Fitting a nanobody to CutA

A methionine next to a glycine-rich loop marks this site on the cation tolerance protein CutA, and the starting nanobody gathers side chains from CDR2 and CDR3 around it. All structures and outcomes here are computed, not measured.

Target: MADHLLVYITTQNEAEALRIGRAVVESRLAACANVLPAIRSVYWWDGRVVEDGEALLLLKTRAGVLEPLIQAVRELHSYSVPCVTAFPIVGGNPDYLKWVTEETTGGMNSGPGAPPPGAGGS

Starting binder: ELQLVESGGGLVQAGGSLTVSCAASGSTSGVYNSGWSRQAPGKERELVAEIAIDGYTRYADTVKGRFTISRDNAKNTLYLQMNSLKPEDTAMYYCAAMRFSVSAGGPEVYWGQGTQVTVSG

Modelled complex:
């Protein structure tokens, strides 16, 4: 399995894509999120080919957190069966890929959540 | 609800070894990162070690090579083996677990109450 992944997610609209993208980046489940605010989707639904407007969310992450990432997206997504698919990143700028690894680890000393008593609120 | 309880702290001589443990009870669903932080009196809390759901580990530079984090998934227990202890390792050691919270729409970090490690001499 590739060490780094591009995760492809379609959402109802741009606001949903941004909301999900922010949540998973804040959780260190993705290093970054890119949002395309308007795409056209063509698919089979209820025996018909339908055409619809959606948004696209692209995430870059490390393979080691893919499962919790997919679960977080499923729980946040308005669709009952959302498109969440991963593609291997077969190569790239090594400094960038190192950054993706670094930003999808850690986070326990920062972010939301109560610090231990006596920790000074940090 | 997820609860974390540390144990195994105590007094140890410089150069000695000690293992601290963190038992998780309640629901561990959604936990994807766990670890240890420490806080000495008058200092800020610092990360000591982390272990992700896939086994990826990270260590603070000050403990690298001396401390080892590990996890027993069958017992829902996290360990920190501390070797070659120094007086500057004296601190309260806190276990932490990080998971995605649907209600918060983001990450939550759960902390234990801590176990004291004191290195003398």
């Amino acid at each position: 399995m590739a060490d780094h992944l591009l995760v492809y997610i379609t959402t109802q609209n741009e606001a949903e894509a941004l909301r999900i993208g922010r949540a998973v980046v804040e959780s260190r489940l993705a290093a970054c999120a890119n949002v395309l605010p308007a795409i056209r989707s063509v698919y089979w639904w209820d025996g018909r080919v339908v055409e619809d407007g959606e948004a696209l969310l692209l995430l870059k992450t490390r393979a080691g957190v893919l499962e919790p990432l997919i679960q977080a997206v499923r729980e946040l997504h308005s669709y009952s069966v959302p498109c969440v698919t991963a593609f291997p990143i077969v190569g790239g700028n090594p400094d960038y890929l190192k950054w993706v690894t670094e930003e999808t680890t850690g986070g326990m000393n920062s972010g939301p959540g109560a610090p231990p008593p006596g920790a000074g609120g940090s | 609800e997820l609860q974390l309880v540390e144990s195994g702290g105590g007094l140890v001589q410089a150069g000695g070894s000690l293992t601290v443990s963190c038992a998780a009870s309640g629901s561990t669903s959604g936990v994807y990162n766990s670890g240890w932080s420490r806080q000495a009196p008058g200092k800020e809390r610092e990360l000591v070690a982390e272990i992700a759901i896939d086994g990826y580990t990270r260590y603070a530079d000050t403990v690298k090579g001396r401390f080892t984090i590990s996890r027993d998934n069958a017992k829902n227990t996290l360990y920190l083996q501390m070797n070659s202890l120094k007086p500057e390792d004296t601190a309260m050691y806190y276990c932490a677990a990080m998971r995605f919270s649907v209600s918060a729409g983001g990450p939550e970090v759960y902390w234990g109450q801590g176990t004291q490690v004191t290195v003398s001499g």

Numbering is sequential along each chain, not by an antibody scheme. Each trial modifies the parent sequence, the best design so far.

Trial 1. Binder Ser34, in CDR1, grazes target Met108. Is the binder improved by S34T?

Result: It appears not; predicted binding is about the same, so the parent sequence stays. Threonine makes the same marginal contact.

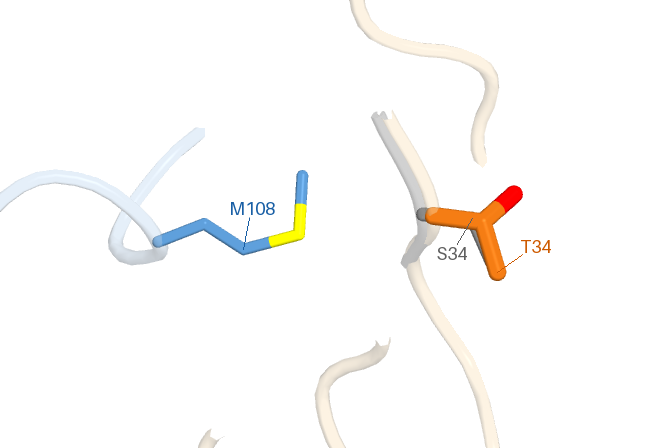
S34T beside target Met108, with the old side chain gray, the new one orange and the target blue. Here and below, any dashes link polar atoms that lie close in one sampled model; the text counts only contacts that most of the models share.

Trial 2. Binder Asn33, in CDR1, hydrogen-bonds to the backbone of target Gly106. Would skipping N33Y mean missing a better binder?

Result: Yes; predicted binding improves, and the swap is kept. Tyrosine hydrogen-bonds to the backbones of target Arg28 and Thr104 and lies against them, Val65, Thr105 and Gly106. Its ring probably fills space that asparagine leaves empty. Binder Glu50 shifts its hydrogen bonding to the backbones of target Gly107 and Met108.

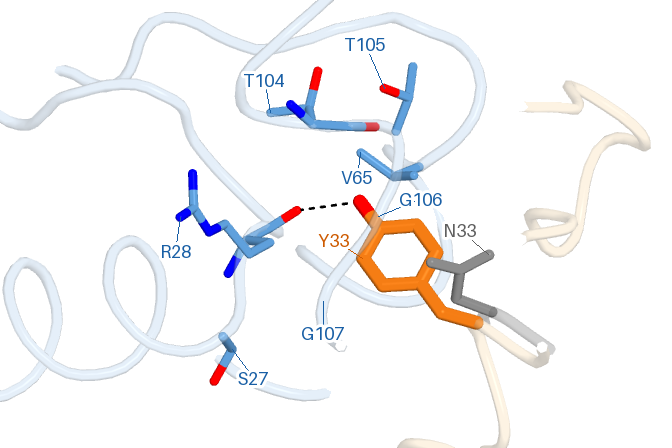
N33Y among target Arg28, Val65 and Thr104.

Trial 3. Binder Tyr33 fills that pocket, while Asp54, in CDR2, forms a salt bridge with target Arg62. How should Y33W with D54Q rank against the parent sequence?

Result: Far below it in predicted binding, with no reliable pose. Tryptophan may be too bulky and glutamine lacks the charge, but their effects are not separated.

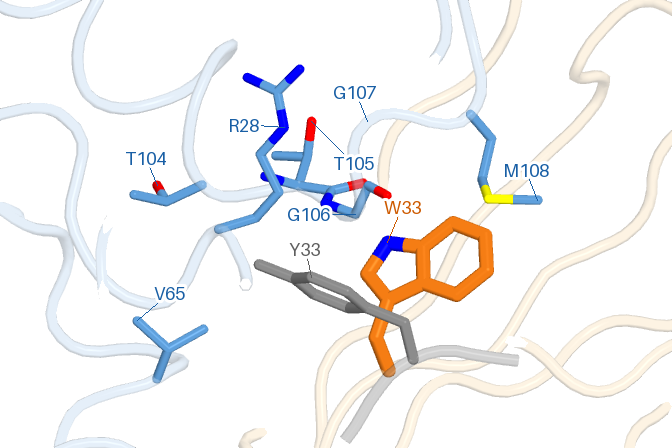
Y33W near target Arg28, Val65 and Thr104.

Trial 4. Binder Ser34 grazes target Met108, and Pro107, in CDR3, rests on target Glu26 and Ser27. Suppose S34T and P107G are introduced: what happens to binding?

Result: It is predicted to weaken sharply, and no dependable complex emerges. Since S34T alone is neutral, suspicion falls on glycine, which may loosen this version of the loop.

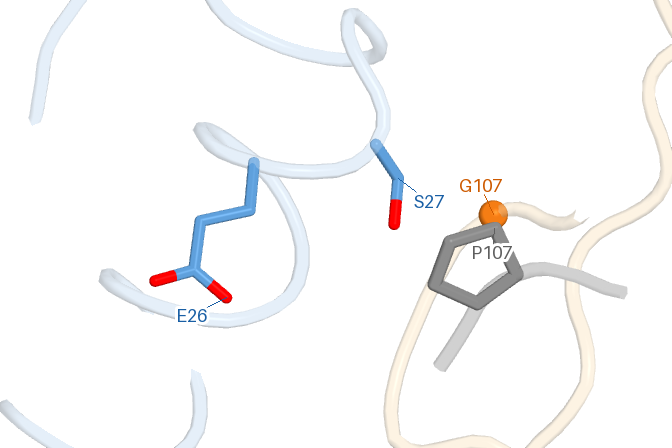
P107G beside target Glu26 and Ser27.

Trial 5. Binder Gly30, in CDR1, has no steady contact, and Val102, in CDR3, leans on target Glu75. Following G30R and V102A, how does the binder compare?

Result: It is predicted to bind better, and both swaps are kept. Arg30 meets target Gln71 and forms a salt bridge with Glu75, while Ala102 only brushes the target. The charge pair is a plausible cause, though neither swap is tested alone.

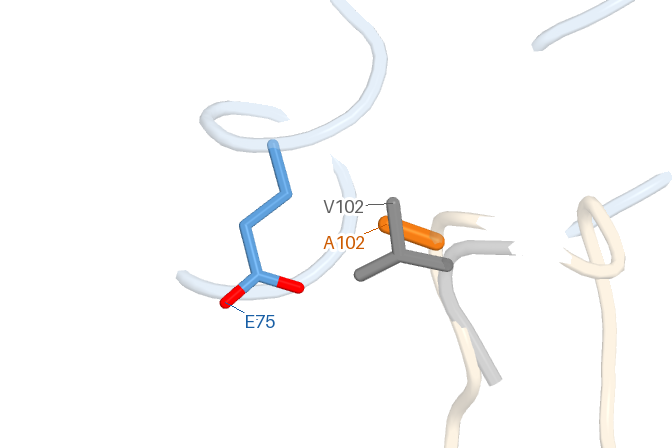
V102A beside target Glu75, with the old binder laid onto the new pose.

Trial 6. Binder Glu50, in CDR2, hydrogen-bonds to the backbones of target Gly107 and Met108. Is E50Y a stronger or a weaker candidate?

Result: Much weaker, by prediction. Tyrosine keeps similar contacts, though binder Arg58 loses its hydrogen bond to target Thr105. The contacts hardly explain so large a drop.

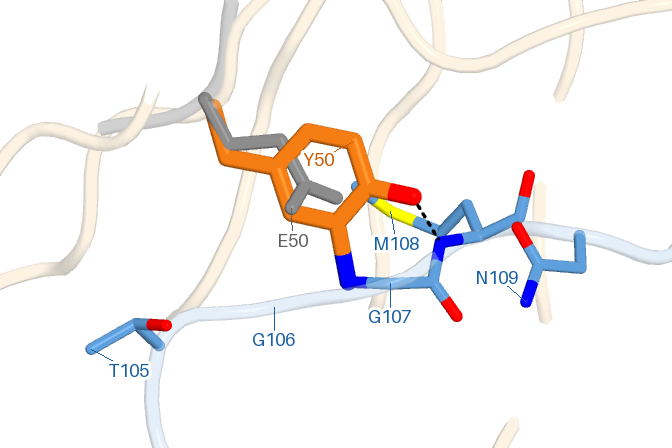
E50Y near target Gly106, Gly107 and Met108.

Trial 7. Binder Tyr32 touches target Ser27, Leu29 and Pro68, and binder Tyr33 fills its pocket. In CDR3, Phe100 rests on target Ala72 and Leu76, and Gly105 skims the target. Is the binder improved by Y32D, Y33N, F100H and G105Q?

Result: It appears not; predicted binding is far worse, with no settled pose. Trading large aromatic side chains for more polar ones probably removes too much packing.

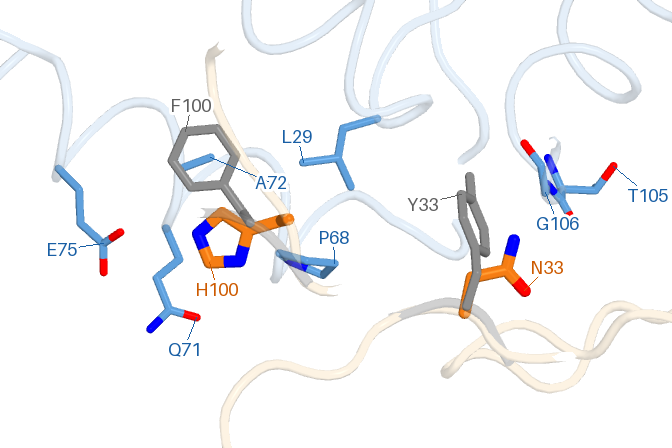
Y33N and F100H near target Ala72 and Gly106, with the variant laid onto the earlier design's pose.

Trial 8. Binder Tyr32, Phe100 and Gly105 sit as before, and Val109, in CDR3, touches target Met108. Would skipping the combination Y32W, F100I, G105A and V109T mean missing a better binder?

Result: No; predicted binding falls steeply, and the binder cannot be placed reliably. Several reshaped hydrophobic contacts may spoil the fit, but no single swap can be blamed.

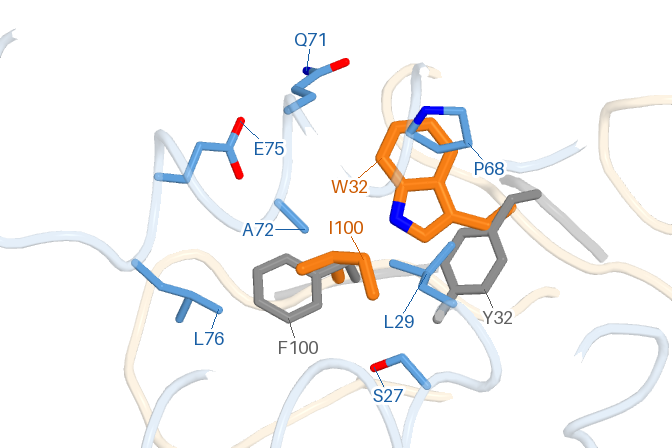
Y32W and F100I near target Leu29, Pro68, Ala72 and Leu76.

Trial 9. Binder Phe100 lies against target Ala72 and Leu76. How should F100W rank against the parent sequence?

Result: Far below it in predicted binding. Tryptophan adds contacts with target Ser27 and Leu29 and a hydrogen bond to Glu75, yet binder Pro107 leaves target Glu26 and binder Arg58 loses packing against target Thr105. The larger ring may strain the loop as it stands.

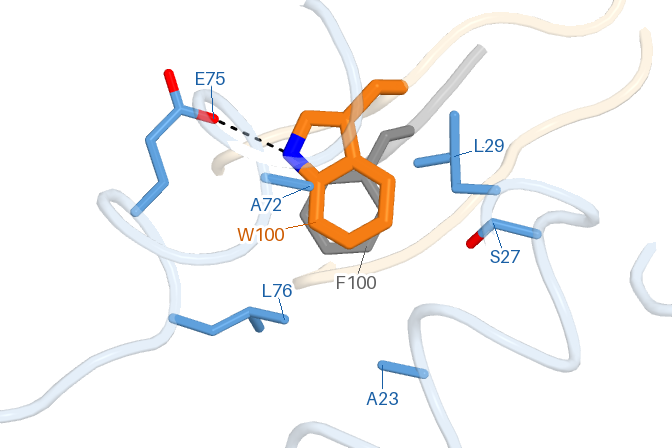
F100W among target Ser27, Leu29, Glu75 and Leu76.

Trial 10. Binder Ala102 brushes target Glu75 and Leu76. Suppose A102F is introduced: what happens to binding?

Result: It is expected to weaken greatly, and no trustworthy pose remains. A spot that accepts valine or alanine may lack room for a ring.

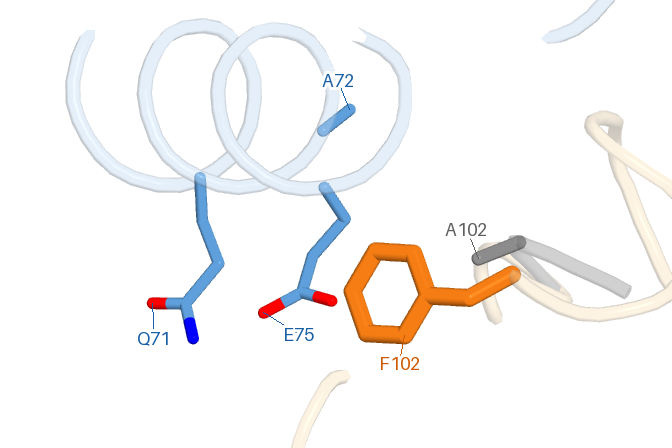
A102F near target Gln71, Ala72 and Glu75.

Trial 11. Binder Tyr33 hydrogen-bonds to the backbones of target Arg28, Thr104 and Thr105. Following Y33F, how does the binder compare?

Result: It is predicted to bind comparably, and tyrosine stays. Phenylalanine loses the hydrogen bonds but keeps the packing, suggesting that the ring matters more than the hydroxyl.

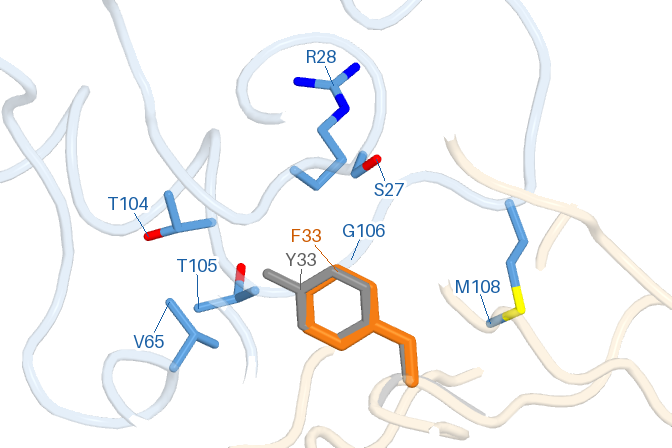
Y33F among target Arg28, Val65 and Thr104.

Trial 12. Binder Tyr33 occupies its pocket, and Arg58, in CDR2, hydrogen-bonds to target Thr105 and the Glu102 backbone. Is Y33N with R58K a stronger or a weaker candidate?

Result: Weaker, by prediction. Asparagine bonds to the backbone of target Gly106 but gives up most of the ring's packing, and lysine scarcely reaches target Thr105. Binder Glu50 also loses its bonds to the target backbone. Either swap could contribute.

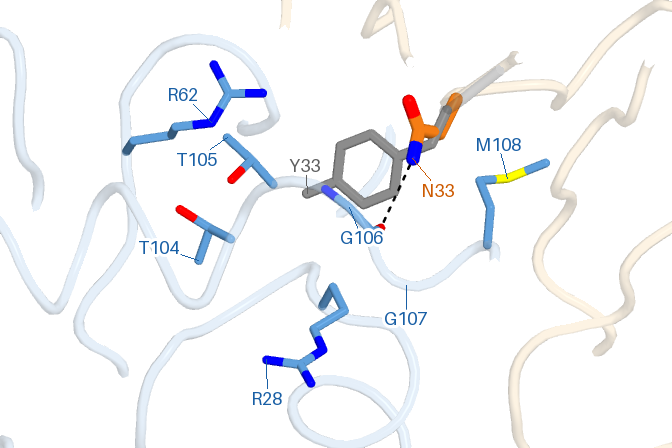
Y33N near target Thr105, Gly106 and Met108.

Trial 13. Binder Tyr33 spans the pocket from target Val65 to Met108. Is the binder improved by Y33T?

Result: It appears not; predicted binding worsens greatly. Threonine reaches only target Met108 and is probably too short to fill the space.

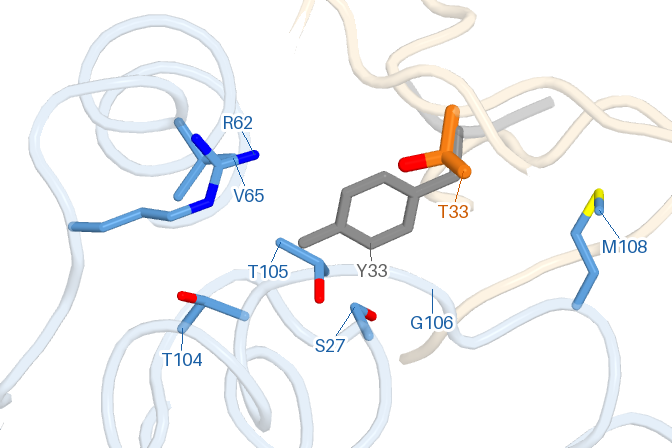
Y33T near target Val65, Thr104 and Met108.

Trial 14. In CDR3, Phe100 touches target Ala72 and Leu76, and Pro107 touches target Glu26 and Ser27. Binder Gly105 skims the surface, and Ser103 has no steady partner. Would skipping the combination F100W, S103E, G105L and P107G mean missing a better binder?

Result: Yes; predicted binding improves, and all four swaps are kept. Trp100 makes the same contacts as in trial 9, Leu105 settles against target Glu75 and Leu76, and the binder's Gly107 backbone hydrogen-bonds to target Ser27. Glu103 finds no steady partner. Since F100W alone fares badly, the reshaped loop may be what accommodates the larger ring.

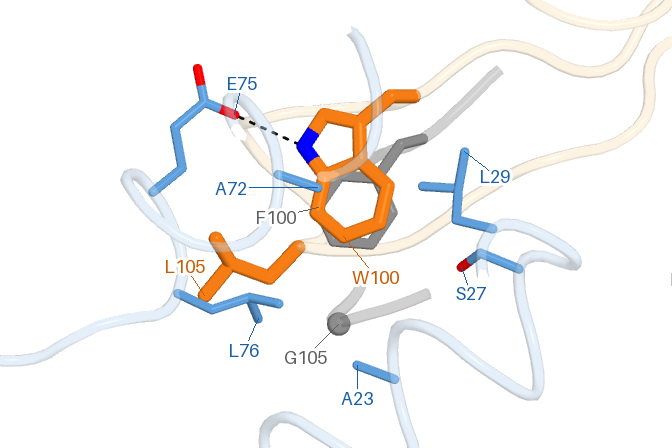
F100W and G105L near target Ser27, Glu75 and Leu76.

Trial 15. Binder Ser101, in CDR3, makes no lasting target contact. How should S101D rank against the parent sequence?

Result: Far below it in predicted binding. Aspartate also lacks a partner, while binder Arg45 and Trp111 lose contacts with target Asn109. Local contacts do not explain the drop, though repulsion from target Glu75 is conceivable.

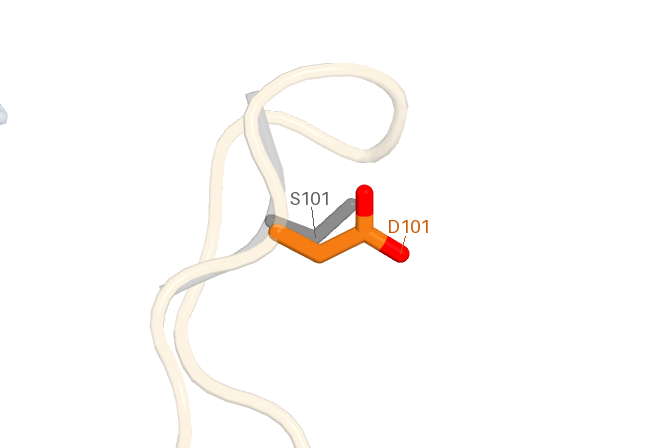
S101D, with no target residue close enough to draw.

Trial 16. Binder Asp54 pairs with target Arg62 and touches Gly64. Suppose D54T is introduced: what happens to binding?

Result: It is predicted to weaken severely, leaving the pose uncertain. Neutral threonine cannot form the salt bridge, which likely anchors CDR2.

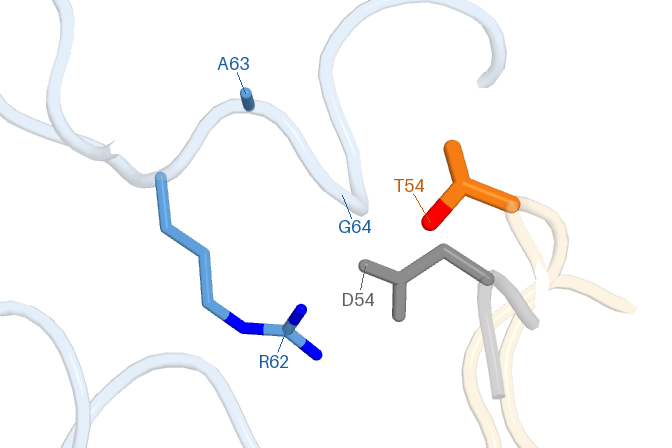
D54T beside target Arg62, Ala63 and Gly64.

Trial 17. Binder Tyr33 nestles between target Arg28, Val65 and the Thr104 loop. Following Y33R, how does the binder compare?

Result: It is predicted to bind far worse, with no convincing pose. A flexible, positive side chain probably replaces the ring poorly, especially beside target Arg28.

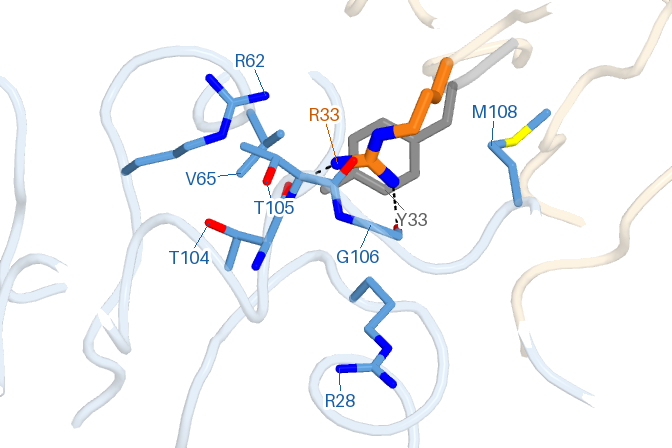
Y33R near target Arg28, Arg62 and Val65.

The best design overall comes from trial 14. It carries G30R, N33Y, F100W, V102A, S103E, G105L and P107G, has a confidently modelled interface, and is predicted to bind far better than the start.

Final binder: ELQLVESGGGLVQAGGSLTVSCAASGSTSRVYYSGWSRQAPGKERELVAEIAIDGYTRYADTVKGRFTISRDNAKNTLYLQMNSLKPEDTAMYYCAAMRWSAEALGGEVYWGQGTQVTVSG

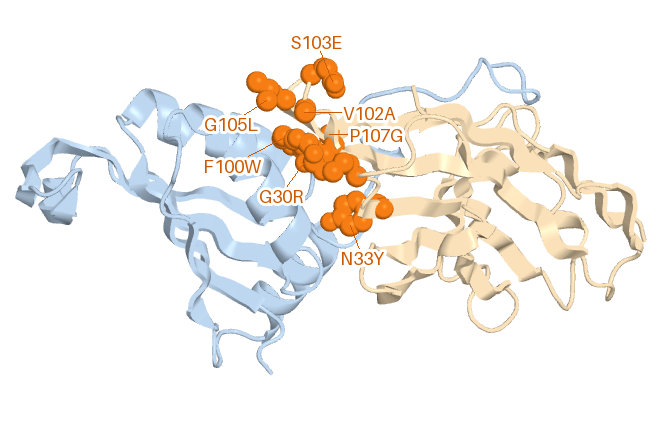
The final complex, with the target pale blue, the binder pale orange and the changed side chains as orange spheres.

The predictions favor tyrosine or phenylalanine at binder position 33, aspartate at 54 opposite target Arg62, and glutamate at 50 against the backbone around target Met108. Binder Tyr32 and Arg58 look worth retaining, as does Arg30 facing target Glu75, although these are tested only in combinations.

In CDR3, the predictions favor a small residue at 102 and hydrophobic cover for target Ala72 and Leu76, with Trp100 favored only in the loop that also carries Glu103, Leu105 and Gly107. They disfavor short polar or positive side chains at binder position 33, tyrosine at 50, loss of charge at 54, aspartate at 101 and a bulky ring at 102.